# Side-chain swaps in a minibinder against an acyl carrier protein

The target was the acyl carrier protein from Algoriphagus.

Target sequence: MNDFSKLRKAVGVFQLYGISLIGNQKKKNLFKDLQMDPVFINGLIFELELALQVEVENEIPLERISPILLIAKFLKNELLASWR

Starting binder: MASRRARASSPSAAEVAALRQSLMSDRRRERREAGGNGRTQRLFDNLLDLIKDIVEFLEKEAEEEQ

Here is the predicted structure of the unmutated complex.
Amino acid sequence: MNDFSKLRKAVGVFQLYGISLIGNQKKKNLFKDLQMDPVFINGLIFELELALQVEVENEIPLERISPILLIAKFLKNELLASWR
Amino acid sequence: MASRRARASSPSAAEVAALRQSLMSDRRRERREAGGNGRTQRLFDNLLDLIKDIVEFLEKEAEEEQ
């Protein structure tokens, strides 16, 4: 599965949670700006782990959690996994 | 068994460049497959915008490591 396909899957997961990644929306804080319940945010992270077939243990604090940071962290973990 | 993960590991500039190349190579293939459907083209363009923002973010983090 190439990196573009992984990114497309990540977008699909965000869409399932009603989150648009168009324009500045992808930089909005999921908790503070979009007011998502932390339970739903954890569900989102779980669904991303399943879709991308990776595990990410380094949690972004609620004060910084945004779609762009989540996706970047998953792609960085993919790079680290390839080093193993 | 408890997983050991790198805590604040950031990708190097070389790794970010490799990721950029991989995404740009796949972009040409995916554009051809998206075809002439206007809705599909808009979704594709939005994905390209997202890729740009992610790469810019990772490049900025890699610079901070230097």
């Amino acid at each position: 599965m190439n990196d573009f396909s992984k990114l497309r899957k990540a977008v699909g997961v965000f869409q399932l949670y009603g989150i648009s990644l168009i324009g500045n929306q992808k930089k909005k804080n999921l908790f503070k700006d979009l007011q998502m319940d932390p339970v739903f945010i954890n569900g989102l992270i779980f669904e991303l782990e399943l879709a991308l077939q990776v595990e990410v243990e380094n949690e972004i604090p609620l004060e910084r959690i945004s779609p762009i940071l989540l996706i970047a962290k998953f792609l960085k973990n993919e790079l680290l996994a390839s080093w193993r | 068994m408890a997983s050991r993960r790198a805590r604040a590991s950031s990708p190097s500039a070389a790794e970010v460049a490799a990721l950029r190349q991989s995404l740009m190579s796949d972009r040409r293939r995916e554009r051809r497959e998206a075809g002439g459907n206007g809705r599909t083209q808009r979704l594709f363009d939005n994905l390209l915008d997202l890729i740009k923002d992610i790469v810019e973010f990772l490049e900025k983090e890699a610079e901070e490591e230097q």

All structures and binding changes below were computed, and none was checked by experiment.

## 1. S9T

As I read the prediction, S9T was a non-event for binding. The starting design had no reliable placement on the target, and adding a methyl group to this loop residue did not supply one. The starting design remained the template.

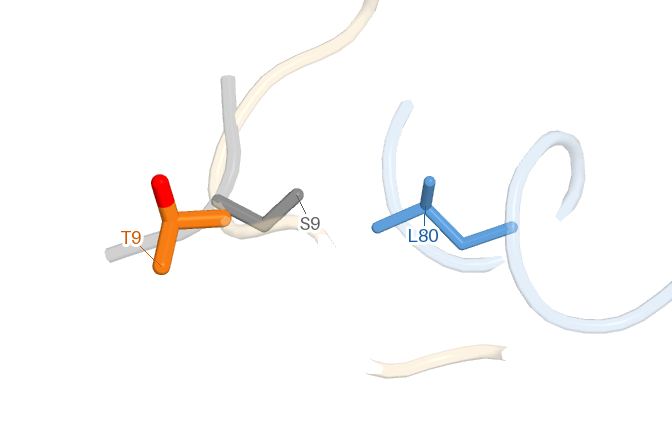
S9T near target Leu80, with the old side chain in gray, the new one in orange and the target residue in blue. Throughout, dashed lines are the polar contacts of just the one model drawn; some don't hold up in repeat predictions, and the text doesn't count them.

## 2. R4Q

For the R4Q mutant, the predicted strength of binding stayed about the same. Removing a positive charge from the binder's first helix left the docking just as uncertain, so the swap was dropped.

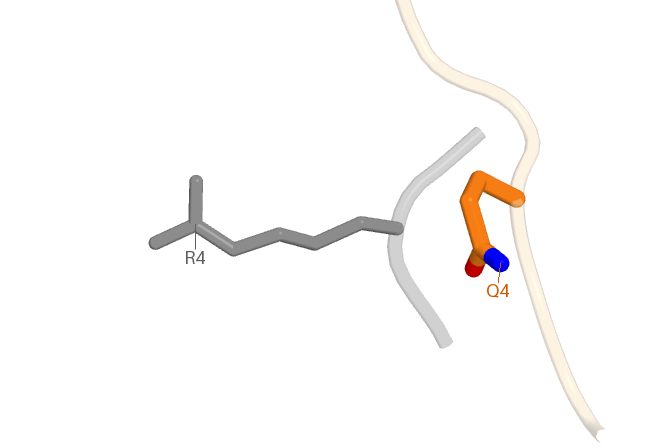
R4Q, with the old binder laid onto the new pose and no target residue near enough to draw.

## 3. L47Y

The L47Y mutant's computed affinity rose far above the template's. The binder now took up a defined position, with Tyr47 in its third helix lying against target Phe4, Leu7, Arg8 and Val11. A broad aromatic ring probably covered this largely hydrophobic patch better than leucine could, and it may also have suited the flank of the arginine. This mutant became the template.

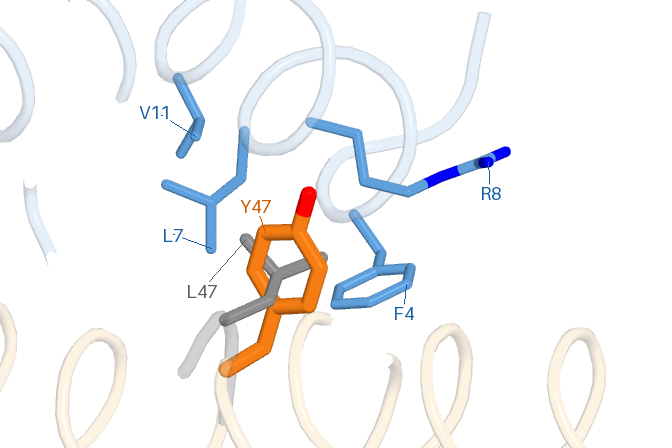
L47Y with target Phe4, Leu7, Arg8 and Val11.

## 4. P11L

Relative to the template, P11L strengthened the modelled association with the target. The binder's loop residue Pro11 had rested on target Lys76, and leucine kept that contact while also reaching Leu80. Elsewhere, binder Asp26 gained a hydrogen bond to the backbone of target Phe4. The longer hydrophobic reach of leucine was a plausible reason for the improvement, and the swap was carried forward.

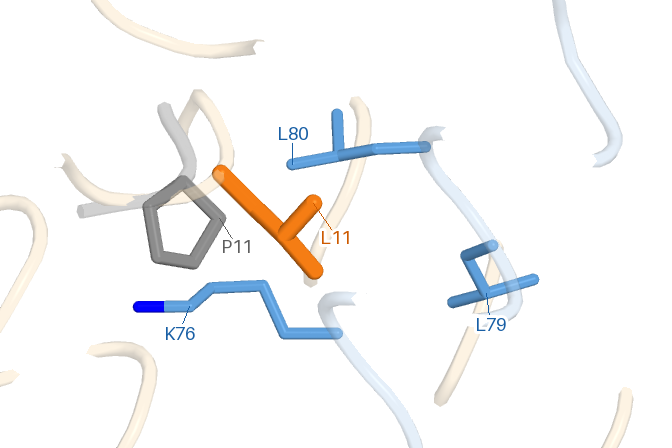
P11L with target Lys76, Leu79 and Leu80.

## 5. A6S+E30R

A6S+E30R was a large loss for predicted binding. Binder Ala6, in the first helix, had made no lasting contact. Glu30, in the second, had hydrogen-bonded to target Asn2 and Ser5, leaned on Phe4 and formed a salt bridge with Arg8. The mutant could not be docked reliably and was discarded. I suspected repulsion between the new arginine and target Arg8, although the swaps were not tested separately.

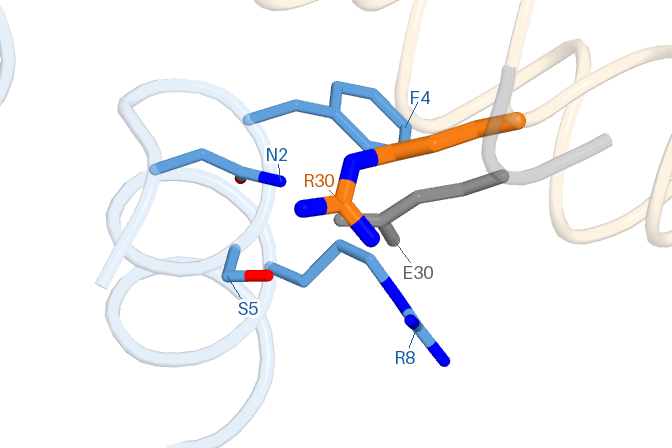
E30R laid onto the earlier design's pose, with target Asn2, Phe4, Ser5 and Arg8.

## 6. D26H

For the D26H mutant, computed binding strength shrank sharply. Asp26, in the binder's second helix, had sat against target Asn2 and Phe4 and hydrogen-bonded to the backbone of Asp3 and Phe4, despite the like charge on Asp3. With histidine the binder shifted, and His26 met target Trp83 instead. Binder Leu19, Ser22 and Leu23 all left target Asp3, with Leu19 moving to target Leu80 and Ser22 to target Trp83. The bulkier ring apparently could not fit where the small carboxylate had. I kept the template.

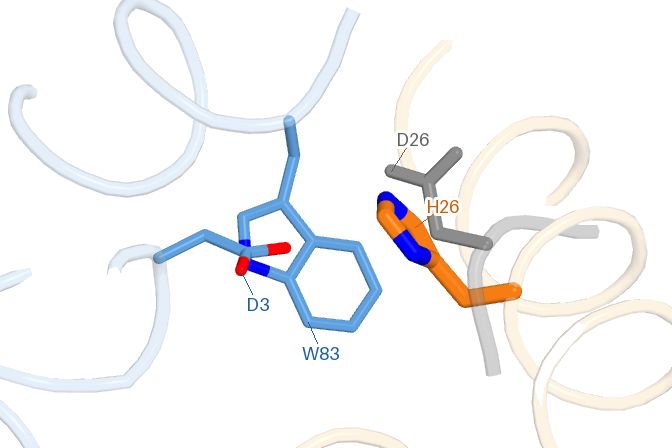
D26H with target Asp3 and Trp83, the old binder laid onto the new pose.

## 7. Y47E

The Y47E mutant's expected affinity sank below the template's. Binder Glu47 still touched target Phe4 and Arg8 and added a salt bridge to Arg8, but it no longer reached Leu7 or Val11. Along the same helix, Leu50 traded target Leu21 for Lys26 and Ile71, while binder Asp53 lost target Lys27 and binder Ile54 lost target Leu7. The charge pair seemed a poor exchange for hydrophobic coverage, and tyrosine stayed.

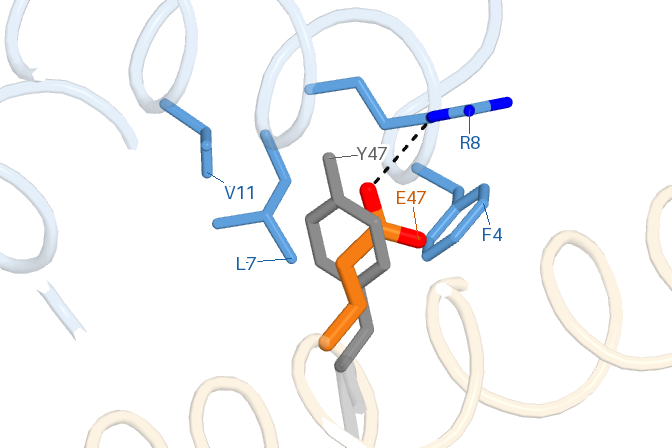
Y47E with target Phe4, Leu7, Arg8 and Val11.

## 8. L23K

Compared with the template, L23K greatly weakened the predicted association. Leu23, in the binder's second helix, had nestled against target Asp3 and Leu7, whereas the mutant had no dependable binding position. Lysine might have paired with that aspartate, but the site more likely needed a nonpolar side chain. Leucine was retained.

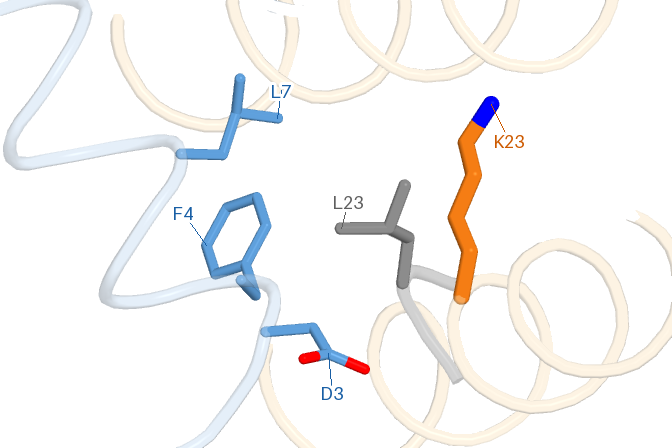
L23K laid onto the earlier design's pose, with target Asp3, Phe4 and Leu7.

## 9. R29T

R29T was binding-neutral in the prediction. Arg29, in the binder's second helix, had only grazed target Asn2, and threonine made no persistent contact. The hydrogen bond from binder Asp26 to the backbone of target Phe4 also disappeared, which suggested that this particular bond mattered little. The template was unchanged.

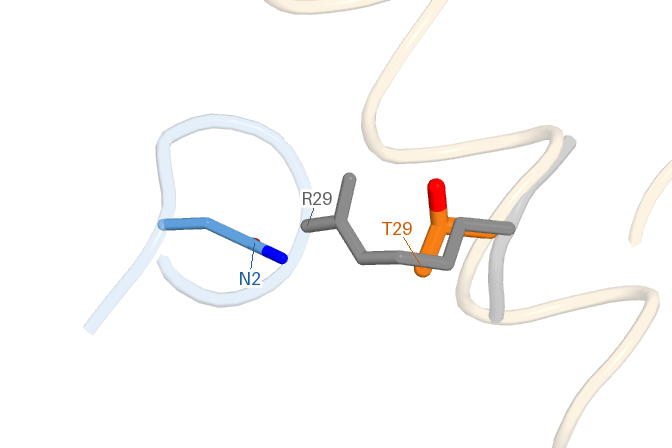
R29T with target Asn2.

## 10. D26N

By my reading, D26N was a heavy loss for modelled binding. Asparagine is close to aspartate in size, but it is neutral and replaces an oxygen acceptor with a hydrogen-bond donor. In this template, that may have upset the fit against target Asn2, Asp3 and Phe4, though the mutant gave no trustworthy complex to inspect. I set this mutant aside.

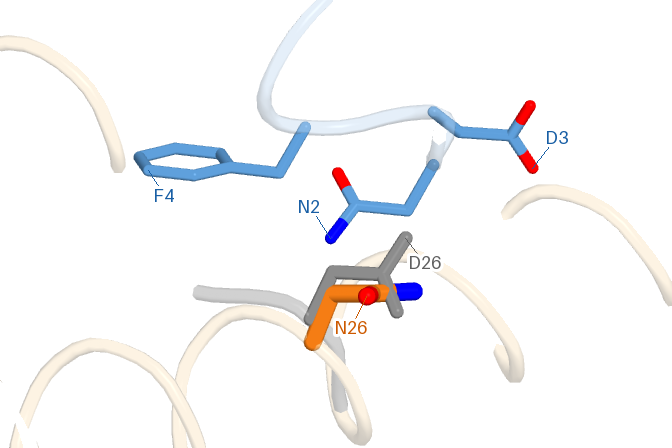
D26N laid onto the earlier design's pose, with target Asn2, Asp3 and Phe4.

## 11. E30T+I51V

For the E30T+I51V mutant, predicted binding strength fell steeply. Binder Thr30 still met target Phe4 but lacked glutamate's hydrogen bonds to Asn2 and Ser5 and its salt bridge with Arg8. In the binder's third helix, Ile51 had pressed against target Phe4 and Leu7, while valine merely brushed Leu7.

Binder Asp26 also lost its contact with target Asn2 and its bond to the Asp3 backbone. Target Lys76 gave up a hydrogen bond to the backbone of binder Ser9 and met binder Leu58 and Glu61 instead. Either shortened side chain could have caused the loss, and neither was kept.

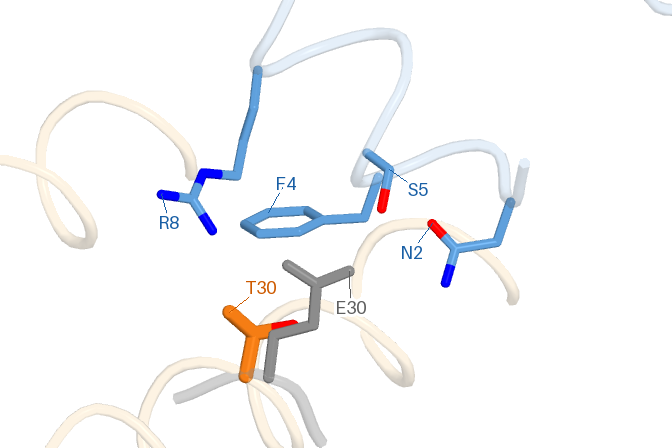
E30T with target Asn2, Phe4, Ser5 and Arg8.

## 12. R5K

The R5K mutant's computed affinity stayed roughly level with the template's. Arg5, in the binder's first helix, had no stable partner, and lysine made only glancing contact with target Glu57. This conservative, peripheral swap was not carried forward.

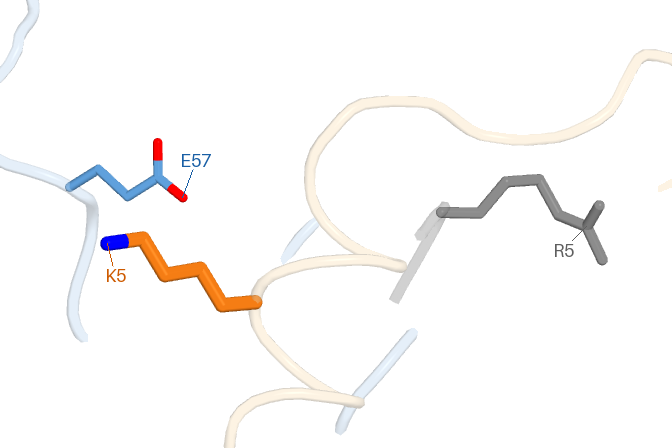
R5K with target Glu57, the old binder laid onto the new pose.

## 13. D26N+R27A

Relative to the template, D26N+R27A strengthened the predicted association. In the binder's second helix, Asn26 lay against target Asn2 and hydrogen-bonded to Asp3, without the former like-charge pairing. Binder Ala27 touched target Phe4, as arginine had. Binder Leu23 moved from target Leu7 to Phe4, and target Lys26 gained a salt bridge with binder Asp49 and packing from Leu50. Binder Leu19 lost target Asp3, and binder Glu30 lost its hydrogen bond to target Asn2.

Since D26N alone had been very damaging, R27A made the difference when asparagine was present. Perhaps Asp26 had balanced the charge of its neighbor Arg27, so that removing both charges worked where removing one did not. R27A was never tried alone. The double mutant became the template.

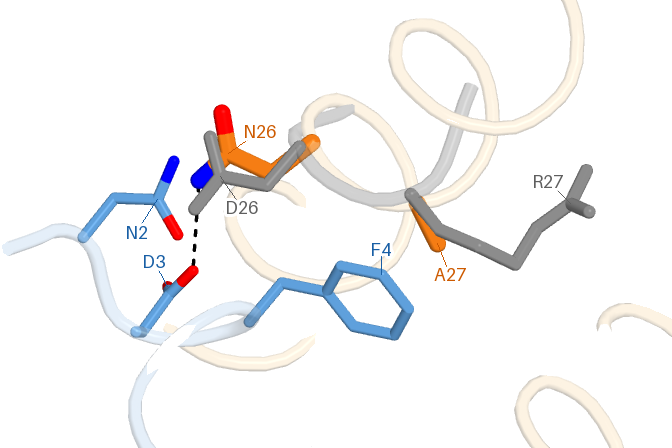
D26N+R27A with target Asn2, Asp3 and Phe4.

## 14. L23Q

L23Q was a major loss for computed binding. Binder Leu23 had been resting on target Asp3 and Phe4, and with glutamine no convincing complex emerged. A neutral polar residue had now fared as badly as lysine, which pointed to lost hydrophobic packing more than to charge. The template kept its leucine.

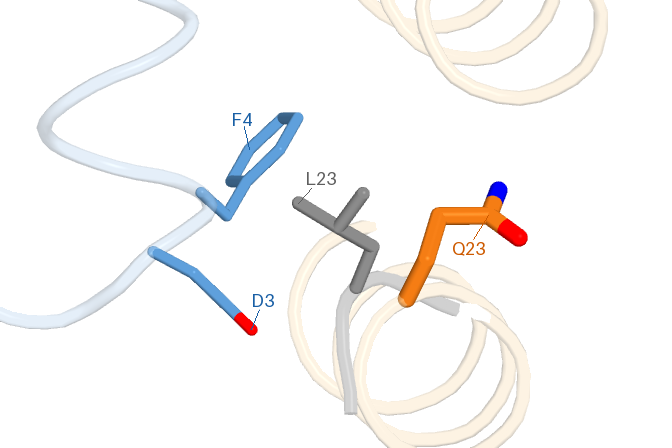
L23Q laid onto the earlier design's pose, with target Asp3 and Phe4.

## 15. E15Q+I54V

As I saw it, E15Q+I54V made no real difference to predicted binding. Gln15, in the binder's second helix, stayed against target Trp83 but gave up the salt bridge with Arg84. Val54, in the third, held target Ile71 and Ala72 but not Leu75, and binder Ile51 slipped off target Leu7. These contacts seemed dispensable, at least in this combination. The template stood.

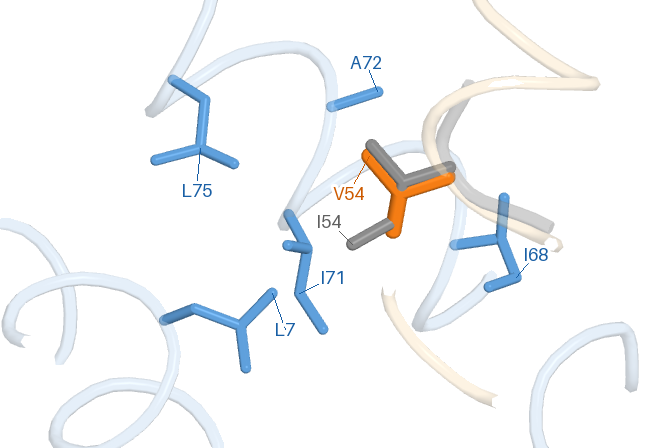
I54V with target Leu7, Ile68, Ile71, Ala72 and Leu75.

## 16. E15A+Y47K

For the E15A+Y47K mutant, modelled binding strength dropped a long way. Binder Ala15 lost hold of target Trp83 and Arg84, and binder Lys47 kept target Phe4 but not Arg8 or Val11. Binder Ser22 and Asn26 lost their hydrogen bonds to target Asp3, Asn26 moved from target Asn2 to Phe4, and binder Leu19 returned to target Asp3. Replacing the ring with a positive charge near target Arg8 probably hurt, but the alanine may have contributed too. Neither swap was adopted.

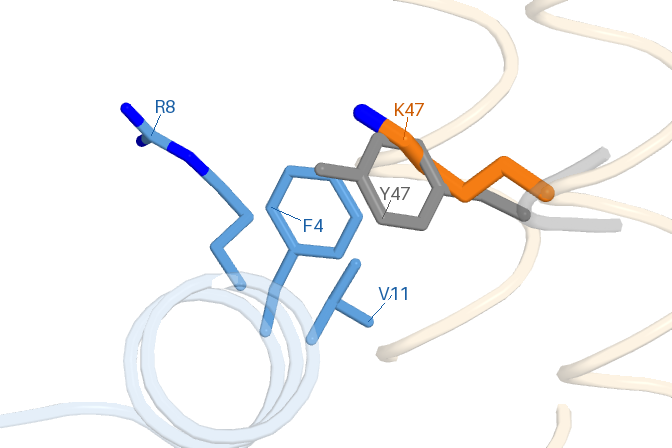
Y47K with target Phe4, Arg8 and Val11.

## The final design

The best design carried P11L+D26N+R27A+L47Y. It was predicted to bind far better than the starting design, through a well-defined interface.

Final binder: MASRRARASSLSAAEVAALRQSLMSNARRERREAGGNGRTQRLFDNYLDLIKDIVEFLEKEAEEEQ

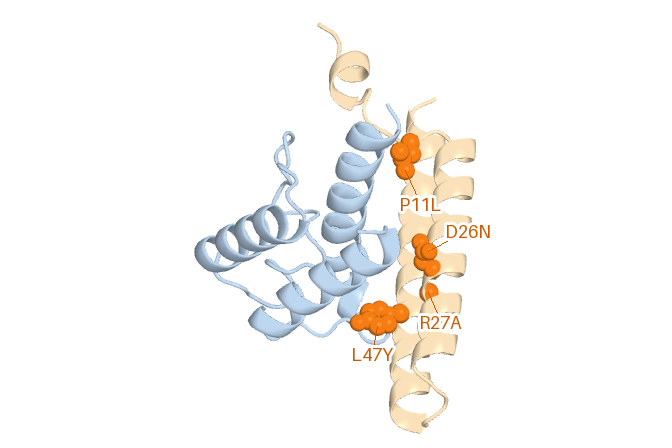
The whole final complex, with the target in pale blue, the binder in pale orange and the side chains that differ from the start as orange spheres.

## What the target wanted

The predictions favored hydrophobic coverage of target Phe4, Leu7 and Val11. At binder position 47, tyrosine outperformed leucine and glutamate, and at position 23, leucine was far better than lysine or glutamine. Binder Ala27, Phe44 and Ile51 also gathered around target Phe4.

Beside that patch, the predictions favored glutamate at binder position 30, within reach of target Arg8, although its replacements came only in double mutants. Position 26 called for a small hydrogen-bonding side chain near target Asn2 and Asp3: aspartate alongside binder Arg27 or, better, asparagine alongside Ala27.

Farther out, leucine was preferred to proline at binder position 11, against target Lys76 and Leu80. Binder Leu50, Ile54, Phe57 and Leu58 covered the target helix around Ile71 and Ala72. Binder Asp49 and Asp53 paired with target Lys26, and binder Glu61 with target Lys76. Of these third-helix positions only 54 was varied, and it tolerated valine in a double mutant.

The predictions argued against trading nonpolar packing for charged or polar groups, even when a salt bridge resulted. They also disfavored histidine at binder position 26, neutralizing Asp26 while keeping Arg27 and, less certainly, placing positive charge near target Arg8.